Side-chain substitutions in a minibinder for an Ammonifex iron-sulphur binding domain protein

The target is the NADH-ubiquinone oxidoreductase 51kDa subunit iron-sulphur binding domain-containing protein from Ammonifex, possibly represented here by just one of its domains.

Target sequence: MALSQVAADFVAMAREECCGECLPGFNGMLQVTGLVQKLAEGTATVEEKALLRQTLDVMARAAKCKMGRLSARFLRQLLREA

Starting binder sequence: PSSAEEIERQAGRILFRLLRQVSKEAEENGEDLDDADDDDMLDPLRDYAKRNLPPEVAEVIVRILRRI

Computed backbone of the complex, before any changes:
């Protein structure tokens, strides 16, 4: 199974279990969800891959809740070869 | 499909729940995973999986974690 599909399922779970406060980068998580889905489908452009990495970096530093920051850090690690 | 293939289909969900539980366990012990390097974040996940998941599930999860 491709790591991009693992990431897609991870972020879907994170989004479903978010109560708003846990992922204060809620807009960031929505953007990550769409970008990871494109990555898993093989349709992400170079620009979309760059945006994904940039968004994850911002979330890892600046998401309000710990789970949001840790999730972004784990996703960066999971997708570092993408 | 094999049980490994079924577990792989669930791996993303399992990993999210593991991260949440490891974060909770660290907080209870007065530790902060935010302070760990990205590479150091993975060791607690592997250790937790080995302690708490059925062996066949843990094997799949640990294999994924070693790829990253």
């Amino acid at each position: 199974m491709a790591l991009s599909q693992v990431a897609a399922d991870f972020v879907a779970m994170a989004r479903e279990e978010c109560c708003g406060e846990c992922l204060p980068g809620f807009n960031g998580m929505l953007q990550v969800t769409g970008l990871v889905q494109k990555l898993a489908e093989g349709t992400a452009t170079v620009e979309e891959k760059a945006l994904l990495r940039q968004t994850l970096d911002v979330m890892a530093r600046a998401a309000k809740c710990k789970m949001g920051r840790l999730s972004a850090r784990f996703l960066r690690q999971l997708l570092r070869e993408a | 499909p094999s049980s490994a293939e079924e577990i792989e289909r669930q791996a993303g969900r399992i990993l999210f729940r593991l991260l949440r539980q490891v974060s909770k366990e660290a907080e209870e012990n007065g530790e902060d995973l935010d302070d760990a390097d990205d590479d150091d974040m993975l060791d607690p996940l592997r250790d937790y999986a080995k302690r708490n998941l059925p062996p066949e599930v843990a094997e799949v999860i640990v294999r994924i974690l070693r790829r990253i």

All structures and outcomes here are computed predictions, and none has been tested by experiment.

The starting design is the initial reference, the best design so far, on which each variant is built and against which it is judged. The first variant carries E59A, in the binder's third helix, where the glutamate makes no stable contact with the target. The substitution is predicted to be neutral, and the reference stays. Alanine makes no stable contact either, so the lost charge probably matters little to the interface.

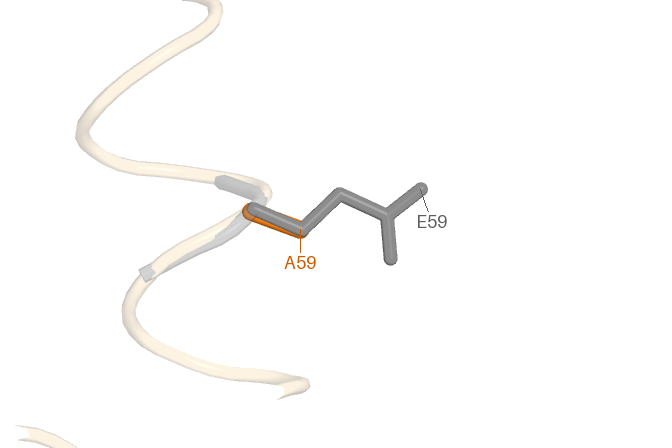
E59A, with the old side chain in gray and the new one in orange; target residues, blue in these close-ups, are too distant to be drawn here. Each close-up shows one of several predicted models, with close polar atoms joined by dashes; the discussion ignores those that don't recur across predictions.

R20E reverses a charge in the first helix, where the arginine forms a salt bridge with target E17 and rests against target M67. The change is predicted to be tolerated, with no gain to carry forward. The glutamate keeps the M67 contact but puts a negative charge close to E17. Since even this goes unpenalized, the salt bridge seems to contribute little, perhaps because water screens the charges.

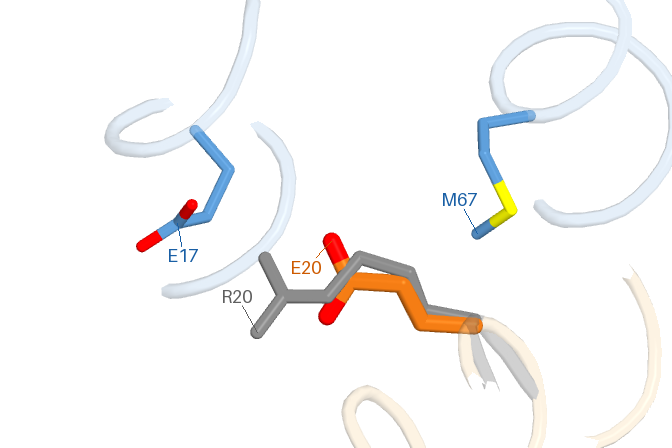
R20E beside target E17 and M67.

D32W lies in the loop between the binder's first and second helices and replaces an aspartate that pairs with target K66. This variant ranks level with the reference and is not adopted. The tryptophan lies against K66 instead. A lysine offers both a charged tip and a hydrocarbon stem, so packing may compensate for the lost ion pair.

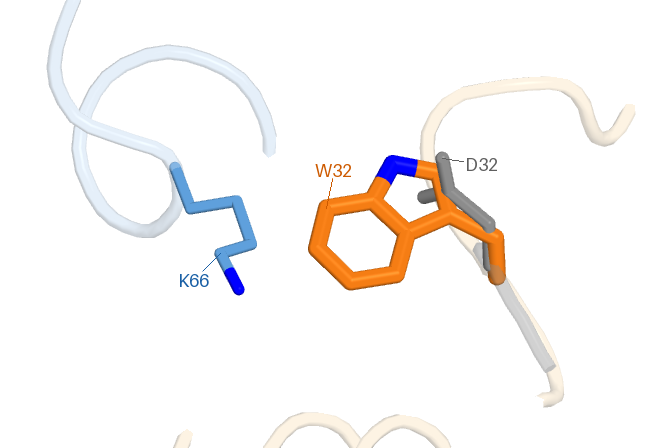
D32W beside target K66.

I68A shortens the binder's C-terminal residue. The isoleucine touches target L3, F74, Q77 and L78, and makes backbone hydrogen bonds with Q77 and R80. The substitution is predicted to be beneficial, and this variant becomes the reference. Alanine retains only the L78 contact and the bond to Q77, while binder D38 gains packing against target R73. The thinner set of local contacts does not explain the improvement, though a smaller terminus may let the rest of the binder settle more comfortably.

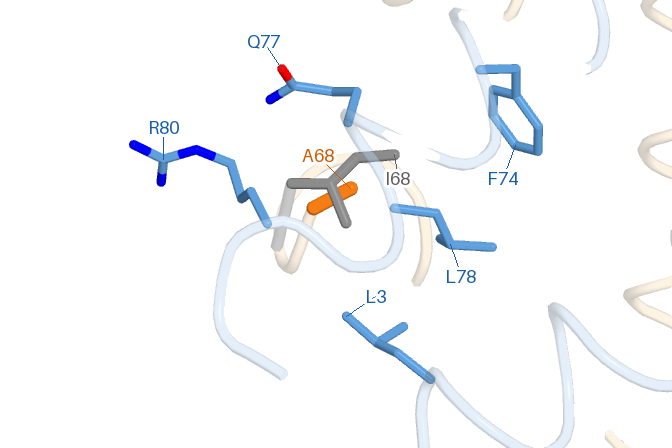
I68A among target L3, F74, Q77, L78 and R80.

Back in the loop, D37S replaces an aspartate that makes a backbone hydrogen bond with target R73. The predicted effect is neutral, leaving the reference as it is. Serine keeps the same bond, as might be expected of an interaction that runs through the main chain and needs no carboxylate.

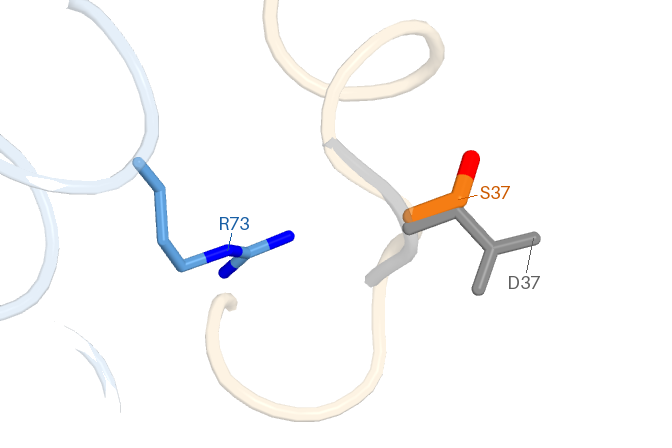
D37S beside target R73.

R13K exchanges one long, positive side chain for another at a first-helix position that leans on target M13. Lysine is predicted to be tolerated, but it is not kept. It touches M13 as the arginine does, and binder I64 picks up a contact with target V6. The hydrocarbon stem common to both residues is probably all that M13 needs here.

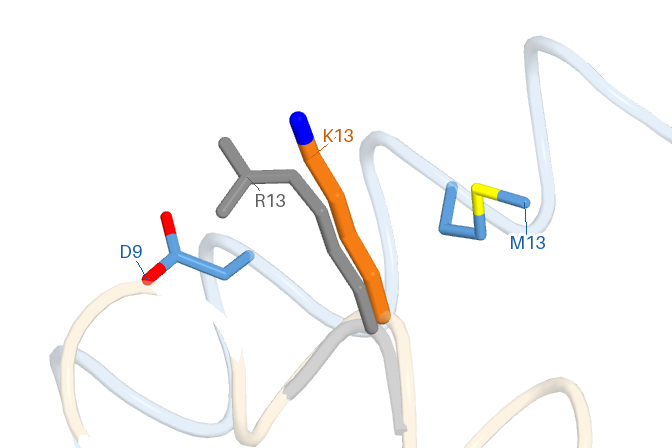
R13K near target D9 and M13.

E8W and R9I together put hydrophobic residues near the start of the first helix. E8 rests against target M1, while R9 only grazes target M1 and D9. The pair is predicted to be severely damaging and is dropped. The binder adopts a different pose, with W8 against target L3, F74, Q77, L78 and E81, and I9 against V6. The tryptophan occupies a patch otherwise used by the binder's C-terminal end, which suggests that the new hydrophobic surface encourages a competing arrangement. This variant cannot divide the blame between its substitutions.

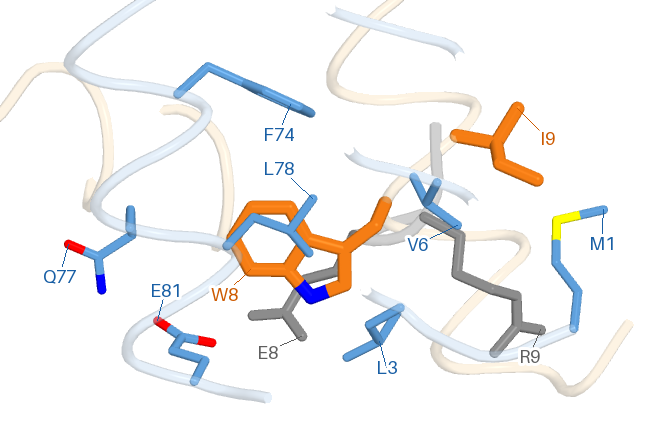
E8W and R9I, with the old binder laid onto the new pose, near target M1, L3, V6, F74, Q77, L78 and E81.

The next variant combines F16Y in the first helix with L33M in the loop. F16 sits among target F10, M13, A14, E17 and M67; L33 touches target L70 and makes a backbone hydrogen bond with R73. The combination is predicted to be advantageous and becomes the reference, which now carries F16Y, L33M and I68A. Both new residues keep their predecessors' partners, so the contacts offer no clear explanation. Tyrosine's hydroxyl may suit a site bordered by E17, or the flexible methionine may fit L70 better, but neither can be credited alone.

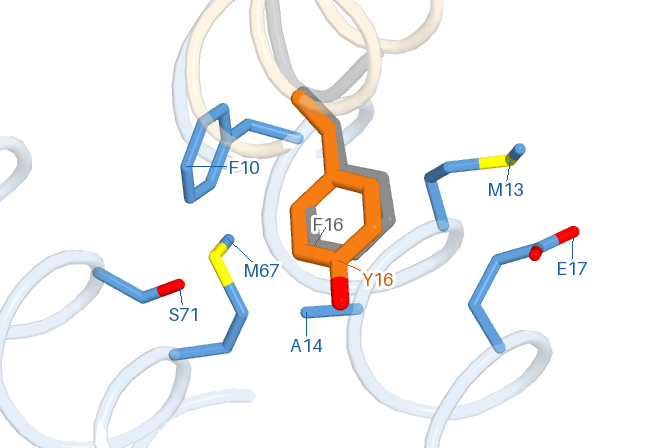
F16Y among target F10, M13, A14, E17, M67 and S71.

D34A removes the loop carboxylate that forms a salt bridge with target R69. This is expected to hurt, and the aspartate stays. Alanine packs against target K66, R69 and L70, binder D35 takes over the pairing with R69, and binder L19 and M41 gain contacts with target F74 and L70, respectively. However, target R73 loses its backbone bond with binder D37 and both its packing and its salt bridge with D38. D34 may therefore hold the loop in a useful position, a role that extra hydrophobic contact does not replace.

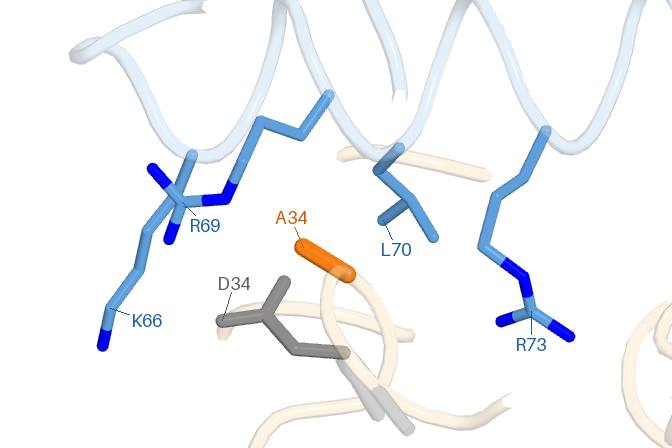
D34A near target K66, R69, L70 and R73.

Y16F restores the original ring at the site formed by target F10, M13, A14, E17 and M67. It comes with L42M in the second helix, where the leucine currently touches target Q77. The variant ranks lower and is set aside. F16 keeps the hydrophobic partners but loses E17, while M42 reaches F74 as well as Q77. This fits a preference for tyrosine without establishing one: L42M could be responsible, and phenylalanine does touch E17 in the starting design.

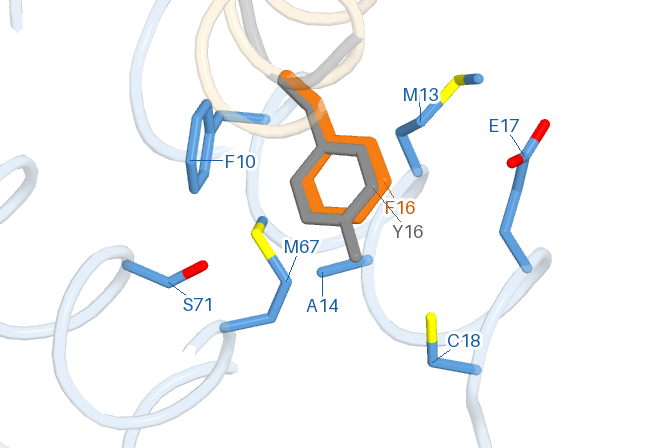
Y16F among target F10, M13, A14, E17, C18, M67 and S71.

D34A is next paired with R67M in the third helix. D34 bridges to target R69, and binder R67 both hydrogen-bonds to the backbone of target M1 and touches L3. Together they are predicted to be deleterious, so neither is retained. A34 again lies against target K66, R69 and L70, and binder M41 gains contact with L70. The methionine at 67 keeps L3 but lacks the arginine's hydrogen-bond donors. Because D34A is unfavorable by itself, the result says little about R67M.

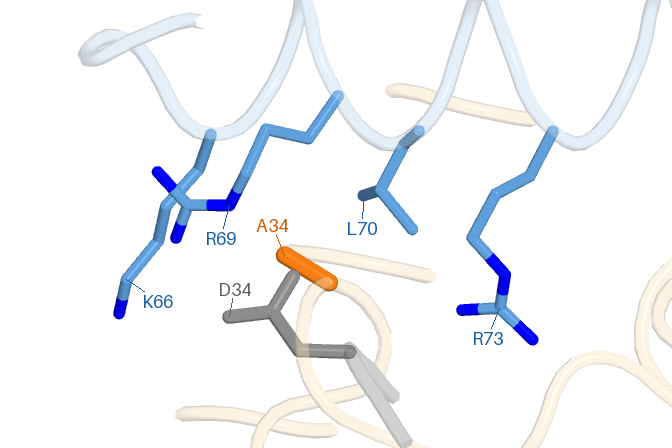
D34A from the variant with R67M, near target K66, R69, L70 and R73.

E8Y places an aromatic ring where the binder's glutamate meets target M1. The variant ranks far lower, and the reference is unchanged. The pose shifts, with Y8 against target A2, Q5 and V6. Binder S23 gains contact with target M67, and V60 with L3 and E81, but L15 leaves target F74 and both A36 and D37 lose their backbone bonds to R73. Taken with the tryptophan variant, this suggests that a large ring at position 8 pulls the binder out of register, with costs far from the substitution.

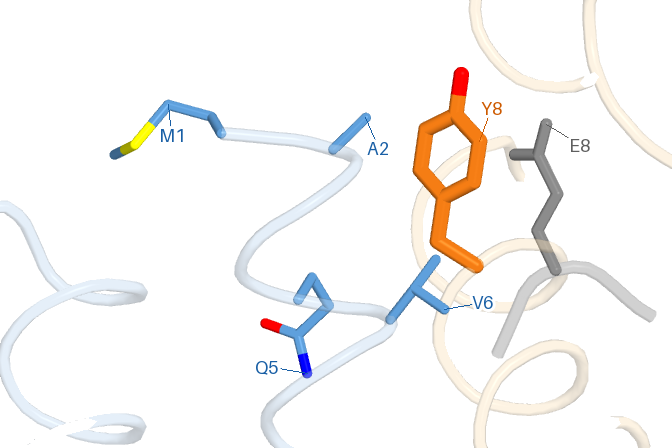
E8Y near target A2, Q5, V6 and M1.

Another variant joins D34A, at the salt bridge with target R69, to E59A, which has no stable target partner. The pair is expected to hurt and is not carried forward. A34 touches target K66 and R69, while A59 stays clear of the target. Binder E8 and M41 gain backbone hydrogen bonds with target M1 and Q77, respectively, and M41 also reaches L70, but D38 loses its packing on R73 and its salt bridge with R76. As E59A is neutral alone on the starting design, D34A is the likely cause, again with a disturbance at D38.

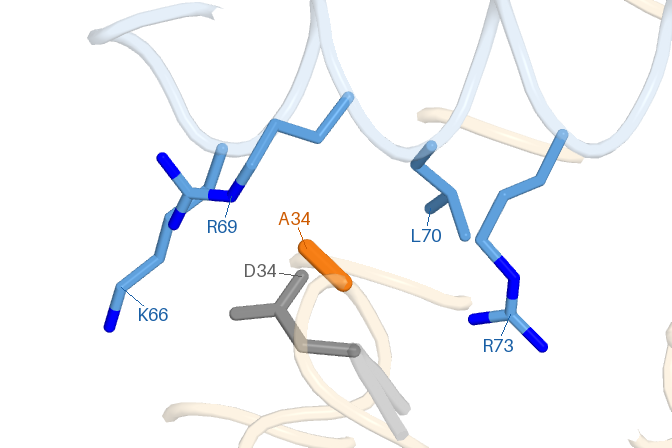
D34A from the variant with E59A, near target K66, R69, L70 and R73.

E27D shortens a first-helix glutamate that pairs with target K66. Alongside it, D38I replaces the second-helix aspartate that packs against target R73 and R76 and forms salt bridges with both. This variant is predicted to be strongly deleterious and is discarded. D27 still pairs with K66, whereas I38 touches only Q77, and binder D37 loses its backbone bond to R73. Leaving the arginines without their acidic partner is the more plausible cause, although a contribution from E27D cannot be excluded.

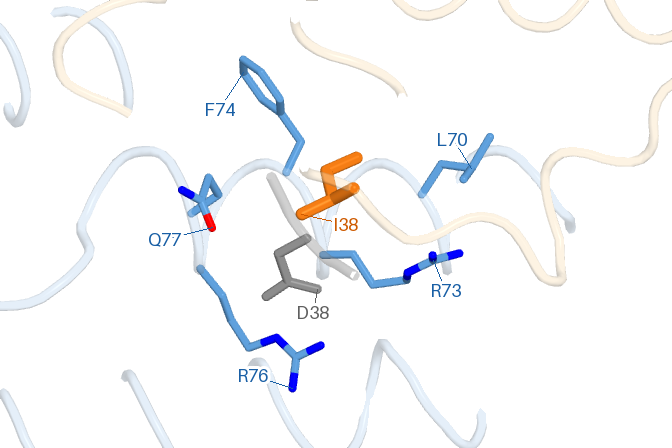
D38I near target L70, R73, F74, R76 and Q77.

Y16H changes the ring that sits among target F10, M13, A14, E17 and M67. It is predicted to be highly damaging, and tyrosine remains. The binder can no longer be placed with confidence, so no new contacts can be described. Histidine is smaller and more polar than either phenylalanine or tyrosine, and probably fills this largely hydrophobic site too poorly to anchor the first helix.

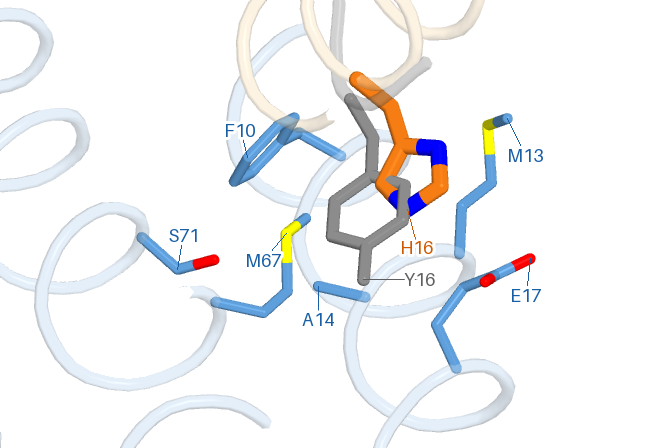
Y16H with target F10, M13, A14, E17, M67 and S71.

D37S and D39S remove the acids on either side of binder D38. D37 has its backbone bond with target R73, and D39, in the second helix, now only brushes Q77. The double substitution is predicted to be neutral and is not taken up. S37 preserves the bond and S39 remains at the fringe of Q77. Overall negative charge in this stretch seems less important than an acid placed directly against the arginines.

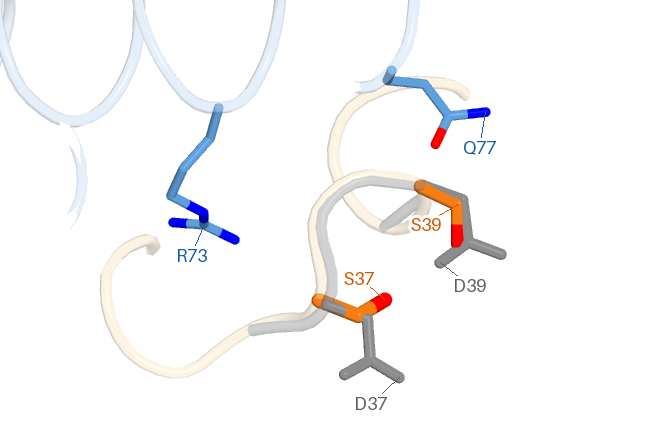
D37S and D39S near target R73 and Q77.

D37S is then made alone on the current reference, where the aspartate still has its backbone link to target R73. It ranks about the same, and the reference holds. Serine again maintains the link, supporting the view that the path of the backbone matters more here than the charge.

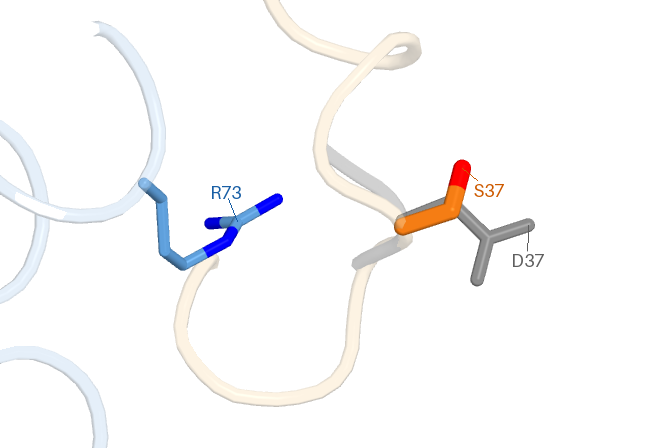
D37S on the current reference, beside target R73.

D38H alters only the aspartate that lies against target R73 and R76 and pairs with their charges. The substitution is predicted to be deleterious and is not kept. Histidine finds no stable target partner, and binder D37 loses its bond to R73. New backbone bonds from binder G12 and R13 to target D9, and packing of D34 on R69, do not make up the difference. This isolates position 38 and, in agreement with the isoleucine variant, suggests that its carboxylate secures the neighboring loop as well as the arginines.

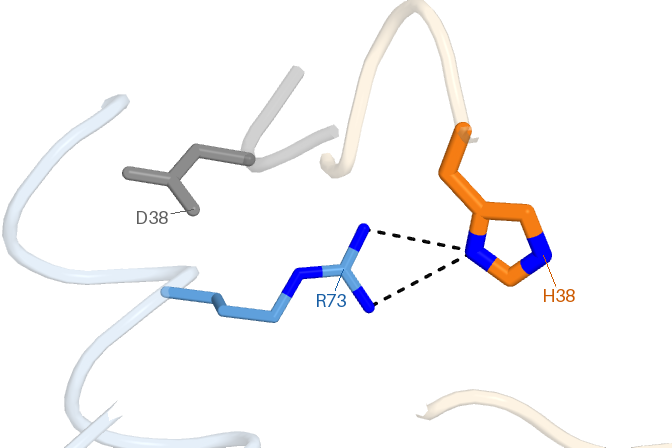
D38H near target R73, with the old binder laid onto the new pose.

E27D and R67M are combined in a further variant. E27 forms a salt bridge with target K66, while binder R67 touches target L3 and hydrogen-bonds to the backbone of M1. The variant ranks lower, so both original residues stay. D27 keeps its salt bridge and the methionine keeps L3, but the bond to M1 disappears, even as binder M41 and I64 gain contacts with target L70 and M1, respectively. The missing hydrogen bond is a reasonable explanation, though neither substitution is tested alone.

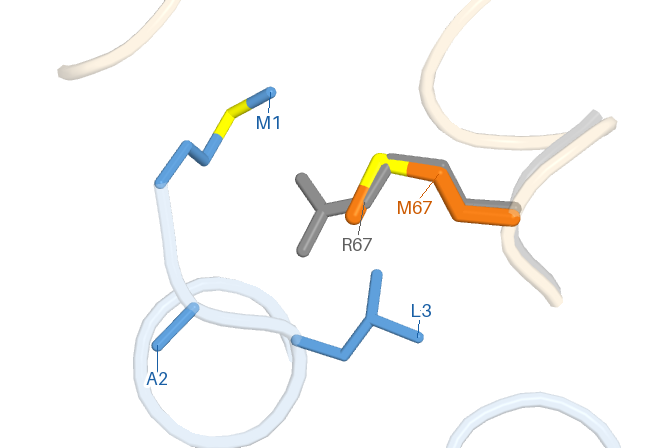
R67M near target M1, A2 and L3.

The best design overall carries F16Y, L33M and I68A. It ranks higher than the starting design, and its interface is predicted with confidence.

Final binder sequence: PSSAEEIERQAGRILYRLLRQVSKEAEENGEDMDDADDDDMLDPLRDYAKRNLPPEVAEVIVRILRRA

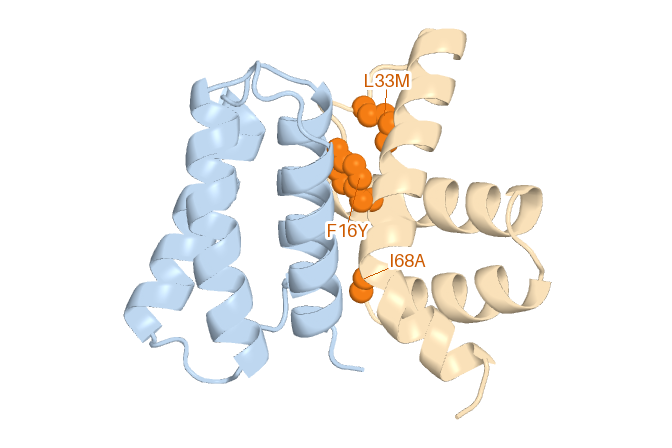
The final complex, with the target in pale blue, the binder in pale orange and the side chains that differ from the start as orange spheres.

The predictions favor a binder that covers the target's hydrophobic face and supplies well-placed acids to the arginines beside it. Binder position 16 needs a large aromatic ring against target F10, M13, A14, E17 and M67: phenylalanine serves, tyrosine appears in the best design, and histidine should be avoided. Around it, binder L19 covers target F10, M67 and L70, M33 meets L70, and L15, M41, L45 and L65 meet F74, although none of these is varied alone. On the polar side, the predictions favor aspartate at 34 for target R69 and at 38 for R73 and R76, with a loop that keeps its backbone bonds to R73.

Alanine is favored over isoleucine at binder position 68, and arginine is the cautious choice at 67 for its bond to target M1. Positions 13, 20, 32, 37, 39 and 59 tolerate the substitutions tried without any predicted gain. The other things to avoid are a bulky aromatic at position 8 and any change that adds contacts at the expense of the binder's hold on the target's arginines.